Engineer: The target is a response regulatory domain-containing protein from Cytophagales, possibly just one domain of it. The site is a mostly helical surface with neighbouring loops, and the binder is an antibody Fv.

Target: MSDAKKILVGEDSSIIINLTKNVLAFENYQMKAARNGKQVLELLEKEDFDLILMDISMPVMDGVECLQHIRNLPDPVKSKLPVIAISGNIRNYTPEEFRKLGFNDFIQKPLDYDKVLATVKKFLS

Starting Fv: VH: EVQLVQSGAEVKKPGESLKISCKGSGYDDTDYLIGWVRQMPGKGLEWMGLILPNGSLKEYSPSFQGQVTISADKSITTAYLQWSSLKASDTAMYYCARIPVDGSEQFDSWGQGTLVTVSS VL: DIVMTQTPLSSPVTLGQPASISCRSSQSLVDEDTPGYLSWLQQRPGQPPRLLIYEASNRASGVPDRFSGSGAGTDFTLKISRVEAEDVGVYYCMQYYQLPYTFGGGTKVEIK

Predicted structure:
């Protein structure tokens, strides 16, 4: 295994975590999950990742607040990581609004895992 | 009021096809999946798999991969379990369960069960 | 697949006495600071399963407080503090730590 891409997933549902892990593994991507924004930041401090998939709606610290902290990290590799939003209600945000918040792209729930893979590949190529 | 109503009992012969249903009501299916569970006569519960509401993703337990098809029709909030060719060993009670994806994974609603009997 | 082992297979109890059911997983169902990814289900005779406990220790809505769940890591316990006639049935643990979900073999509770 040479330099497999590693994806951090911010998601509080064990089902979605497991489904996402299985789908990403098909492309030999490695994954770690965080169940809230605080855990996302803790893992970023400890480990290196190539991309973040982040649910907007998470307990303790939601994805918008978490992104703000990420973009303010002192390490420019981590602060500039691709962050893809996952949202259950896209009507609250236009694609342009997500980009103004600092997200690189977005995916609407319920998840279409072909679209998840396509979006991830776009930012990892 | 959340309800899962399954289709009625079936008596079939080996080799026949079958599609049973699990219709949900009383909830928005955006944040819920349907799981299927088998219980053979006098035996315990076995996880078969699950489906997302839009039908684009399914997960099967390895023992059931290739043995059944799980599908859904989001427009009527219905999940399906289907066999192309039944075997006598498919005789069992089949349950569906609603699975919220809110981190707790409370399996809080179960269908009444569909008894499938396969005999020559 | 995570293997779930339940003991005992059968638990005959006197009305009003406690019952204790054990469930052991082949790997940890708990991450640091996460809830346990384990549920307990009750199946009364002739009925579908019913959720009793989720996240190892949280009672589901409408479940009497005589039911309690505990445990961490690989060892989990369901306790019924005072068994009532309506508690007759089979109890299953189920892990939802990873797919495929898996059940314990069941424990039959019956009145002696």
């Amino acid at each position: 295994m040479s330099d497999a891409k590693k994806i951090l997933v911010g998601e509080d549902s064990s089902i979605i975590i497991n489904l996402t892990k299985n789908v990403l593994a098909f492309e030999n991507y490695q994954m770690k999950a965080a169940r809230n924004g605080k855990q996302v930041l803790e893992l970023l401090e400890k480990e290196d990742f190539d991309l973040i998939l982040m649910d907007i709606s998470m307990p303790v610290m939601d994805g918008v607040e978490c992104l703000q902290h990420i973009r303010n990290l002192p390490d420019p590799v981590k602060s500039k990581l691709p962050v893809i939003a996952i949202s259950g209600n896209i009507r609250n945000y236009t694609p342009e609004e997500f980009r103004k918040l600092g997200f690189n792209d977005f995916i609407q729930k319920p998840l279409d895992y072909d679209k998840v893979l396509a979006t991830v590949k776009k930012f990892l190529s | 009021e959340v309800q899962l109503v399954q289709s009625g009992a079936e008596v079939k012969k080996p080799g026949e096809s079958l599609k049973i249903s699990c219709k949900g009501s009383g909830y928005d299916d955006t944040d819920y999946l349907i799981g299927w569970v088998r219980q053979m006569p006098g035996k315990g519960l076995e996880w078969m798999g699950l489906i997302l509401p839009n039908g684009s993703l399914k997960e099967y337990s390895p023992s059931f991969q290739g043995q059944v098809t799980i599908s859904a029709d989001k427009s009527i909030t219905t999940a399906y379990l289907q066999w192309s060719s039944l075997k006598a060993s498919d005789t069992a009670m089949y349950y569906c369960a609603r699975i919220p994806v809110d981190g707790s994974e409370q399996f809080d609603s179960w269908g009444q069960g569909t008894l499938v009997t396969v005999s020559s | 697949d995570i293997v779930m082992t339940q003991t005992p297979l059968s638990s005959p109890v006197t009305l009003g006495q406690p019952a204790s059911i054990s469930c052991r997983s082949s790997q940890s169902l708990v991450d640091e600071d996460t809830p346990g990814y384990l549920s307990w289900l009750q199946q009364r005779p002739g009925q579908p399963p019913r959720l009793l406990i989720y996240e190892a220790s949280n009672r589901a809505s409408g479940v009497p407080d005589r039911f309690s769940g505990s445990g961490a890591g690989t060892d989990f316990t369901l306790k019924i503090s005072r068994v009532e006639a309506e508690d007759v049935g089979v109890y299953y643990c189920m892990q939802y730590y990873q797919l495929p979900y898996t059940f314990g073999g069941g424990t039959k509770v019956e009145i002696k």

Where do they meet?

Analyst: Target Ile15, Leu19 and Tyr113 meet hydrophobic binder side chains, while Ser14, Asn18 and Arg35 are among the hydrogen-bond partners. All structures and binding effects here are predictions, not experimental findings. Binder residues carry H: or L: for the heavy or light chain, numbered sequentially along each; target residues have no prefix.

Engineer: What does the swap L:D33F do in CDR-L1?

Analyst: L:Asp33 has no lasting target contact. With phenylalanine, the modelled interaction gets much stronger, and this mutant becomes the baseline. The ring lies against Ala34, Gln39 and Leu43, probably burying surface that aspartate leaves unused. The pose also shifts, bringing H:Asp31 to Pro110 and Leu111.

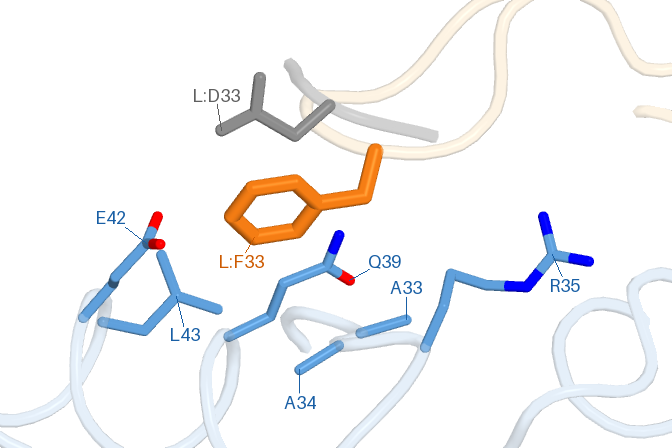
L:D33F near Ala34, Gln39 and Leu43, with the old binder overlaid on the new pose, the old side chain gray, the new orange and target residues blue. The close-ups each come from a single predicted structure, whose polar contacts are dashed; the discussion ignores those that don't recur across predictions.

Engineer: And H:D108Y/L:Y101W?

Analyst: H:Asp108 in CDR-H3 has no stable partner; L:Tyr101 in CDR-L3 touches Ile15 and Asn18, hydrogen-bonding to the latter. The pair is superior by the score and joins the baseline. Tryptophan keeps the Ile15 packing and Asn18 bond, while H:Tyr108 grazes Ile15. Better cover for that hydrophobic residue may help, but neither swap can be credited alone.

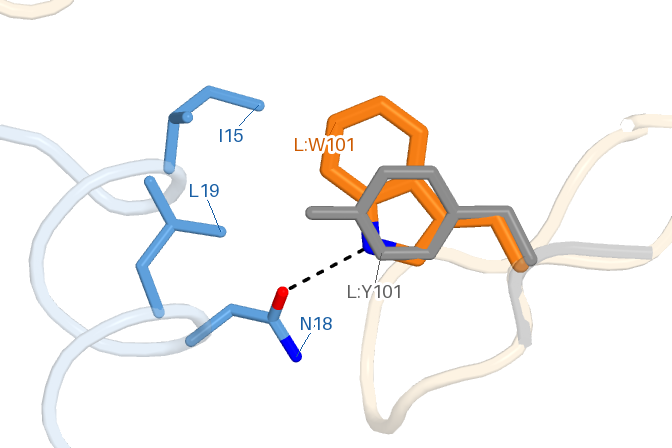
L:Y101W beside Ile15, Asn18 and Leu19.

Engineer: What about H:P100E in CDR-H3?

Analyst: H:Pro100 makes no persistent contact. The modelled interaction gets stronger, so the swap is kept. Glutamate has no steady target partner either, but H:Val101 now meets Ser13 and the H:Ser104 backbone bonds to Asp12. Removing proline's constraint may let the loop settle.

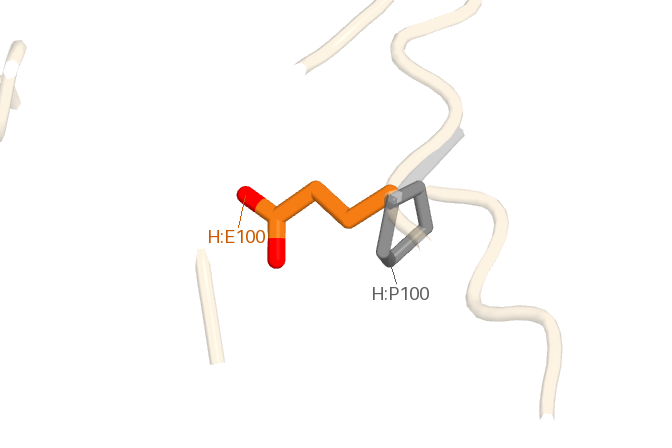
H:P100E, with no target residue near enough to draw.

Engineer: How does H:E59D fare in CDR-H2?

Analyst: H:Glu59 hydrogen-bonds to Asn22 and rests against Phe26. The mutant is about level by the score, and the baseline stays. The shorter aspartate loses both contacts, suggesting they contribute little.

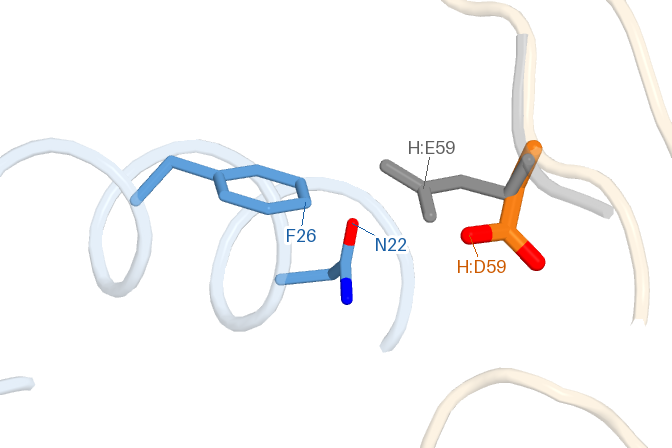
H:E59D near Asn22 and Phe26.

Engineer: What happens with H:L52D/L:Y97W?

Analyst: H:Leu52 in CDR-H2 sits against Tyr113, and the L:Tyr97 backbone in CDR-L3 bonds to Asn18 and Lys21. This mutant is inferior by the score and is dropped. Tryptophan retains those bonds and adds packing against Lys21, but aspartate leaves Tyr113 and only brushes Pro110. Trading hydrophobic contact for a charge is a plausible cost, though the swaps are not separated.

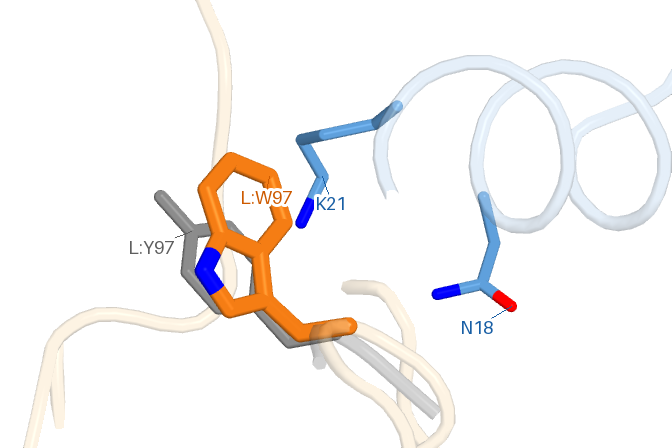
L:Y97W beside Asn18 and Lys21.

Engineer: And H:L33S/H:S56H?

Analyst: H:Leu33 in CDR-H1 contacts Leu19. H:Ser56 in CDR-H2 fits against Asp112 and Tyr113, bonding to the Tyr113 backbone. The modelled interaction gets much weaker, so neither swap is kept. The pose shifts, H:Ser33 merely skims Ile15, and histidine finds no stable contact. Lost leucine packing and extra bulk at a snug position could both contribute.

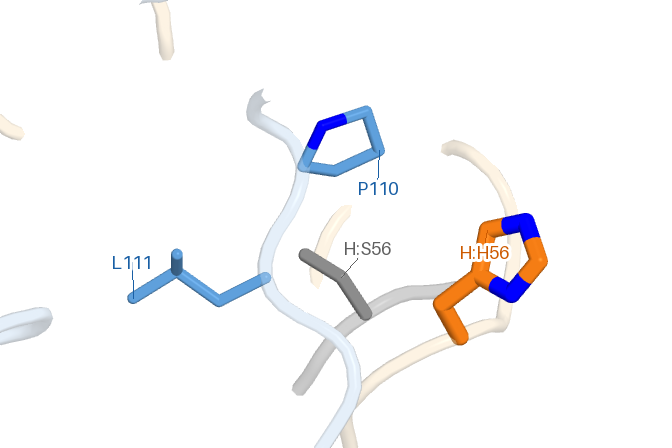
H:S56H near Pro110 and Leu111, with the old binder overlaid on the new pose.

Engineer: What does H:Y108R do?

Analyst: H:Tyr108 has only a glancing contact with Ile15. Arginine is inferior by the score and is set aside. It has no steady partner, and H:Asp102 now lies near the target's Glu11 and Asp55. Repulsion between these acids may be an indirect cost.

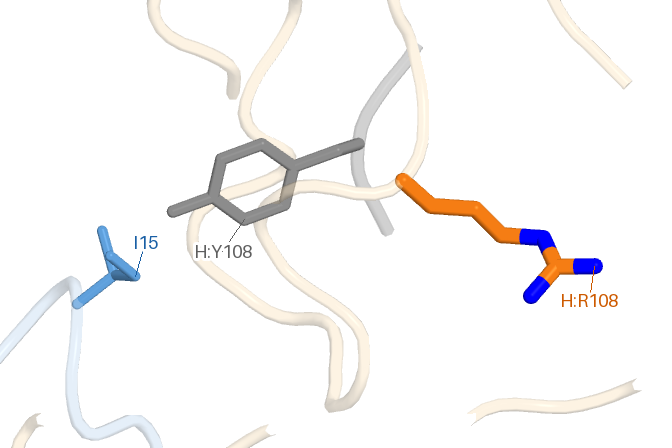
H:Y108R near Ile15.

Engineer: How about H:L57I/L:F33E?

Analyst: H:Leu57 in CDR-H2 touches Leu19 and Tyr113, while L:Phe33 covers Ala34, Gln39, Glu42 and Leu43. The modelled interaction gets weaker, leaving the baseline in place. Isoleucine keeps only Tyr113, glutamate exchanges the ring's packing for a hydrogen bond to Gln39, and the salt bridge from L:Glu32 to Lys46 disappears. This fits a patch that prefers a ring to an acid, although the heavy-chain swap may share the blame.

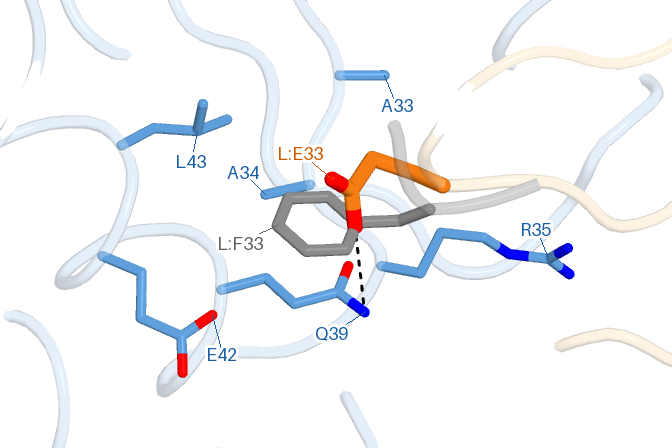
L:F33E beside Ala34, Gln39, Glu42 and Leu43.

Engineer: And H:G103N in CDR-H3?

Analyst: H:Gly103 lightly brushes Asp12 and Ser13. The score is essentially unchanged, so glycine stays. Asparagine only grazes Ser13, apparently adding nothing useful.

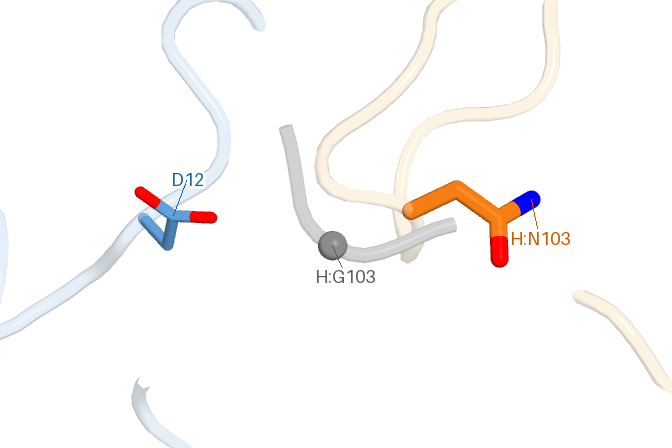
H:G103N near Asp12.

Engineer: What comes of H:Q106W/L:W101Y?

Analyst: H:Gln106 in CDR-H3 bonds to Ser14, L:Trp101 bonds to Asn18, and both touch Ile15. By the score this pair is inferior, and it is not kept. Both new rings still meet Ile15, and tyrosine holds Asn18, but H:Trp106 lacks the Ser14 bond. That loss, the smaller ring at L:101, or both may be responsible.

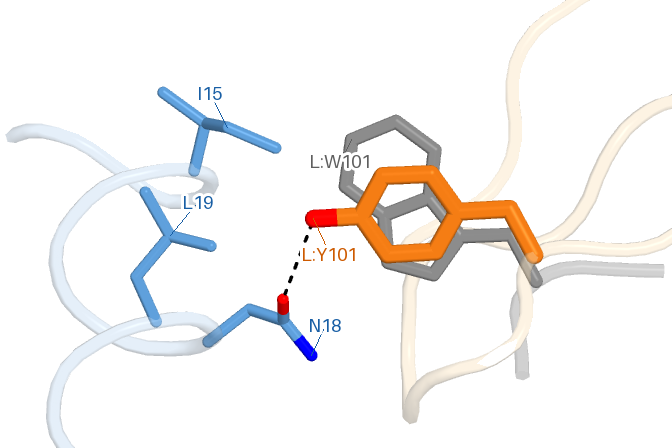
L:W101Y beside Ile15, Asn18 and Leu19.

Engineer: And H:G103S/L:T34V?

Analyst: H:Gly103 skims Asp12 and Ser13, and L:Thr34 in CDR-L1 hydrogen-bonds to Arg35. The modelled interaction holds about steady, and the baseline is unchanged. Serine bonds to Asp12, while valine lies against Ser14 and Arg35. The new contacts may simply offset the lost threonine bond.

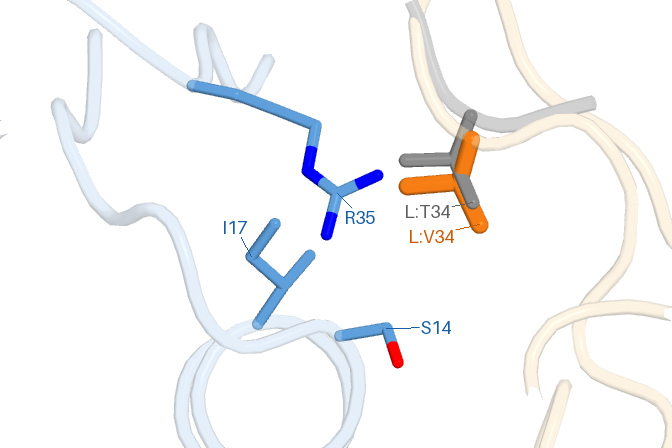
L:T34V among Ser14, Ile17 and Arg35.

Engineer: What about H:S56G/L:E55M?

Analyst: H:Ser56 holds the Tyr113 backbone; L:Glu55 in CDR-L2 bonds to Ser14 and forms a salt bridge with Arg35. Here the modelled interaction gets weaker, and the mutant is dropped. Glycine makes only faint contacts, although neighbouring H:Gly55 gains a backbone bond to Tyr113. Methionine touches Ser14 and Arg35 without the polar bonds. Either side chain's lost bonding could explain the result.

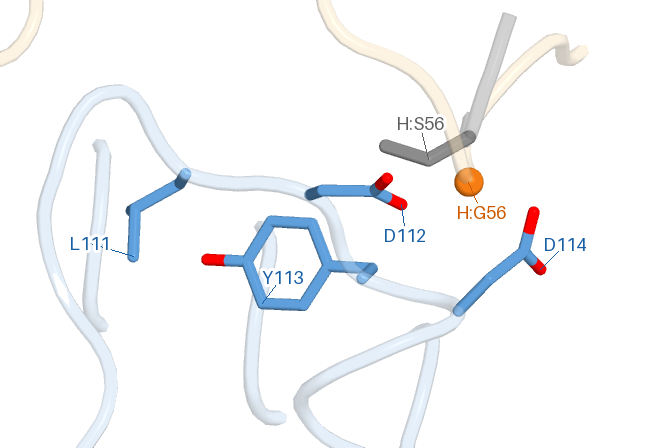
H:S56G near Leu111, Asp112, Tyr113 and Asp114.

Engineer: How does H:G103D/L:L99Q compare?

Analyst: H:Gly103 is on the fringe of Asp12 and Ser13, and L:Leu99 in CDR-L3 rests on Asn22. The mutant roughly ties with the baseline and is not adopted. Aspartate hardly reaches Ser13, and glutamine keeps the Asn22 contact, which seems not to require leucine.

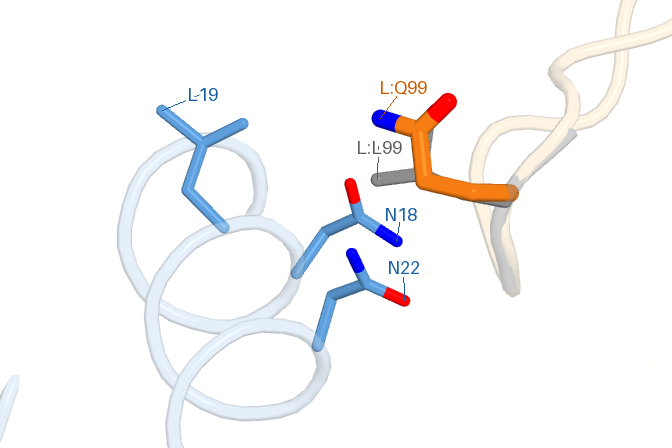
L:L99Q beside Asn18, Leu19 and Asn22.

Engineer: And H:G103S alone?

Analyst: Again glycine starts with faint contacts to Asp12 and Ser13. The score shows no clear change, so the baseline stands. Serine just brushes Ser13, without the Asp12 bond seen in the double mutant, suggesting that bond is not dependable.

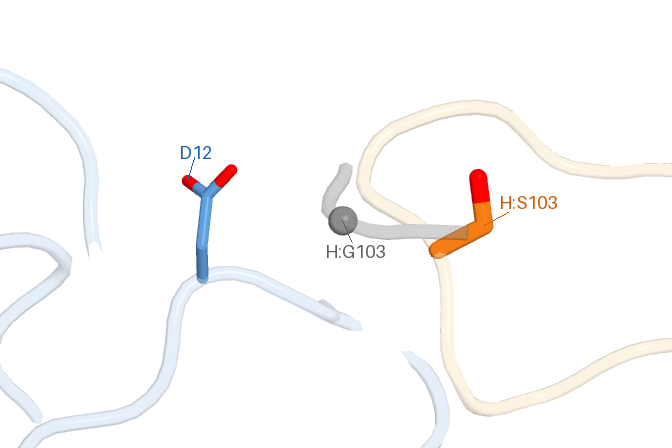
H:G103S near Asp12.

Engineer: What does H:S56P do?

Analyst: H:Ser56 lies against Asp112 and Tyr113 and bonds to the latter's backbone. Proline is inferior by the score and is not kept. It contacts Asp114 instead, and H:Asn54 loses its bond to the Leu111 backbone. The missing hydroxyl and a stiffer backbone probably spoil the fit between the loops.

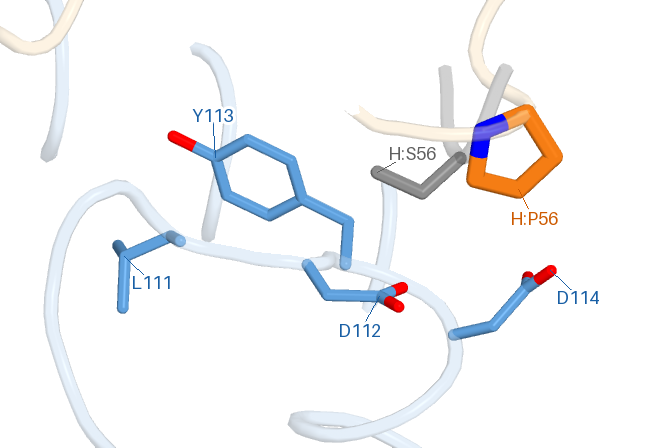
H:S56P near Leu111, Asp112, Tyr113 and Asp114.

Engineer: Which design comes out best overall?

Analyst: The one carrying H:P100E/H:D108Y/L:D33F/L:Y101W. It is far superior to the start by the score, and its interface is predicted with confidence.

Final Fv: VH: EVQLVQSGAEVKKPGESLKISCKGSGYDDTDYLIGWVRQMPGKGLEWMGLILPNGSLKEYSPSFQGQVTISADKSITTAYLQWSSLKASDTAMYYCARIEVDGSEQFYSWGQGTLVTVSS VL: DIVMTQTPLSSPVTLGQPASISCRSSQSLVDEFTPGYLSWLQQRPGQPPRLLIYEASNRASGVPDRFSGSGAGTDFTLKISRVEAEDVGVYYCMQYYQLPWTFGGGTKVEIK

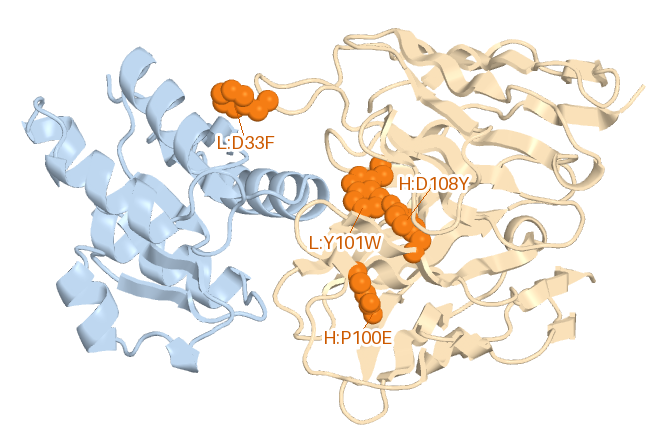
The whole final complex, with the target pale blue, the binder pale orange and side chains that differ from the start as orange spheres.

Engineer: So what does this target want from a binder?

Analyst: The predictions favor an aromatic ring at L:33 against Ala34, Gln39 and Leu43, and a small hydrogen-bonding serine at H:56 against the Tyr113 backbone. They prefer glutamate to proline at H:100, probably for loop shape. Around Ile15 they favor L:Trp101 together with H:Tyr108.

Paired swaps suggest, less firmly, keeping leucines at H:33, H:52 and H:57 over Leu19 and Tyr113, with H:Gln106 and L:Glu55 as polar partners for Ser14 and, in glutamate's case, Arg35. H:59, H:103, L:34 and L:99 tolerate the swaps tried without a predicted gain.

The predictions argue against an acid at L:33, proline at H:56 and arginine at H:108. They also disfavor combinations that strip away the leucine packing, the H:56 hydroxyl or those polar partners.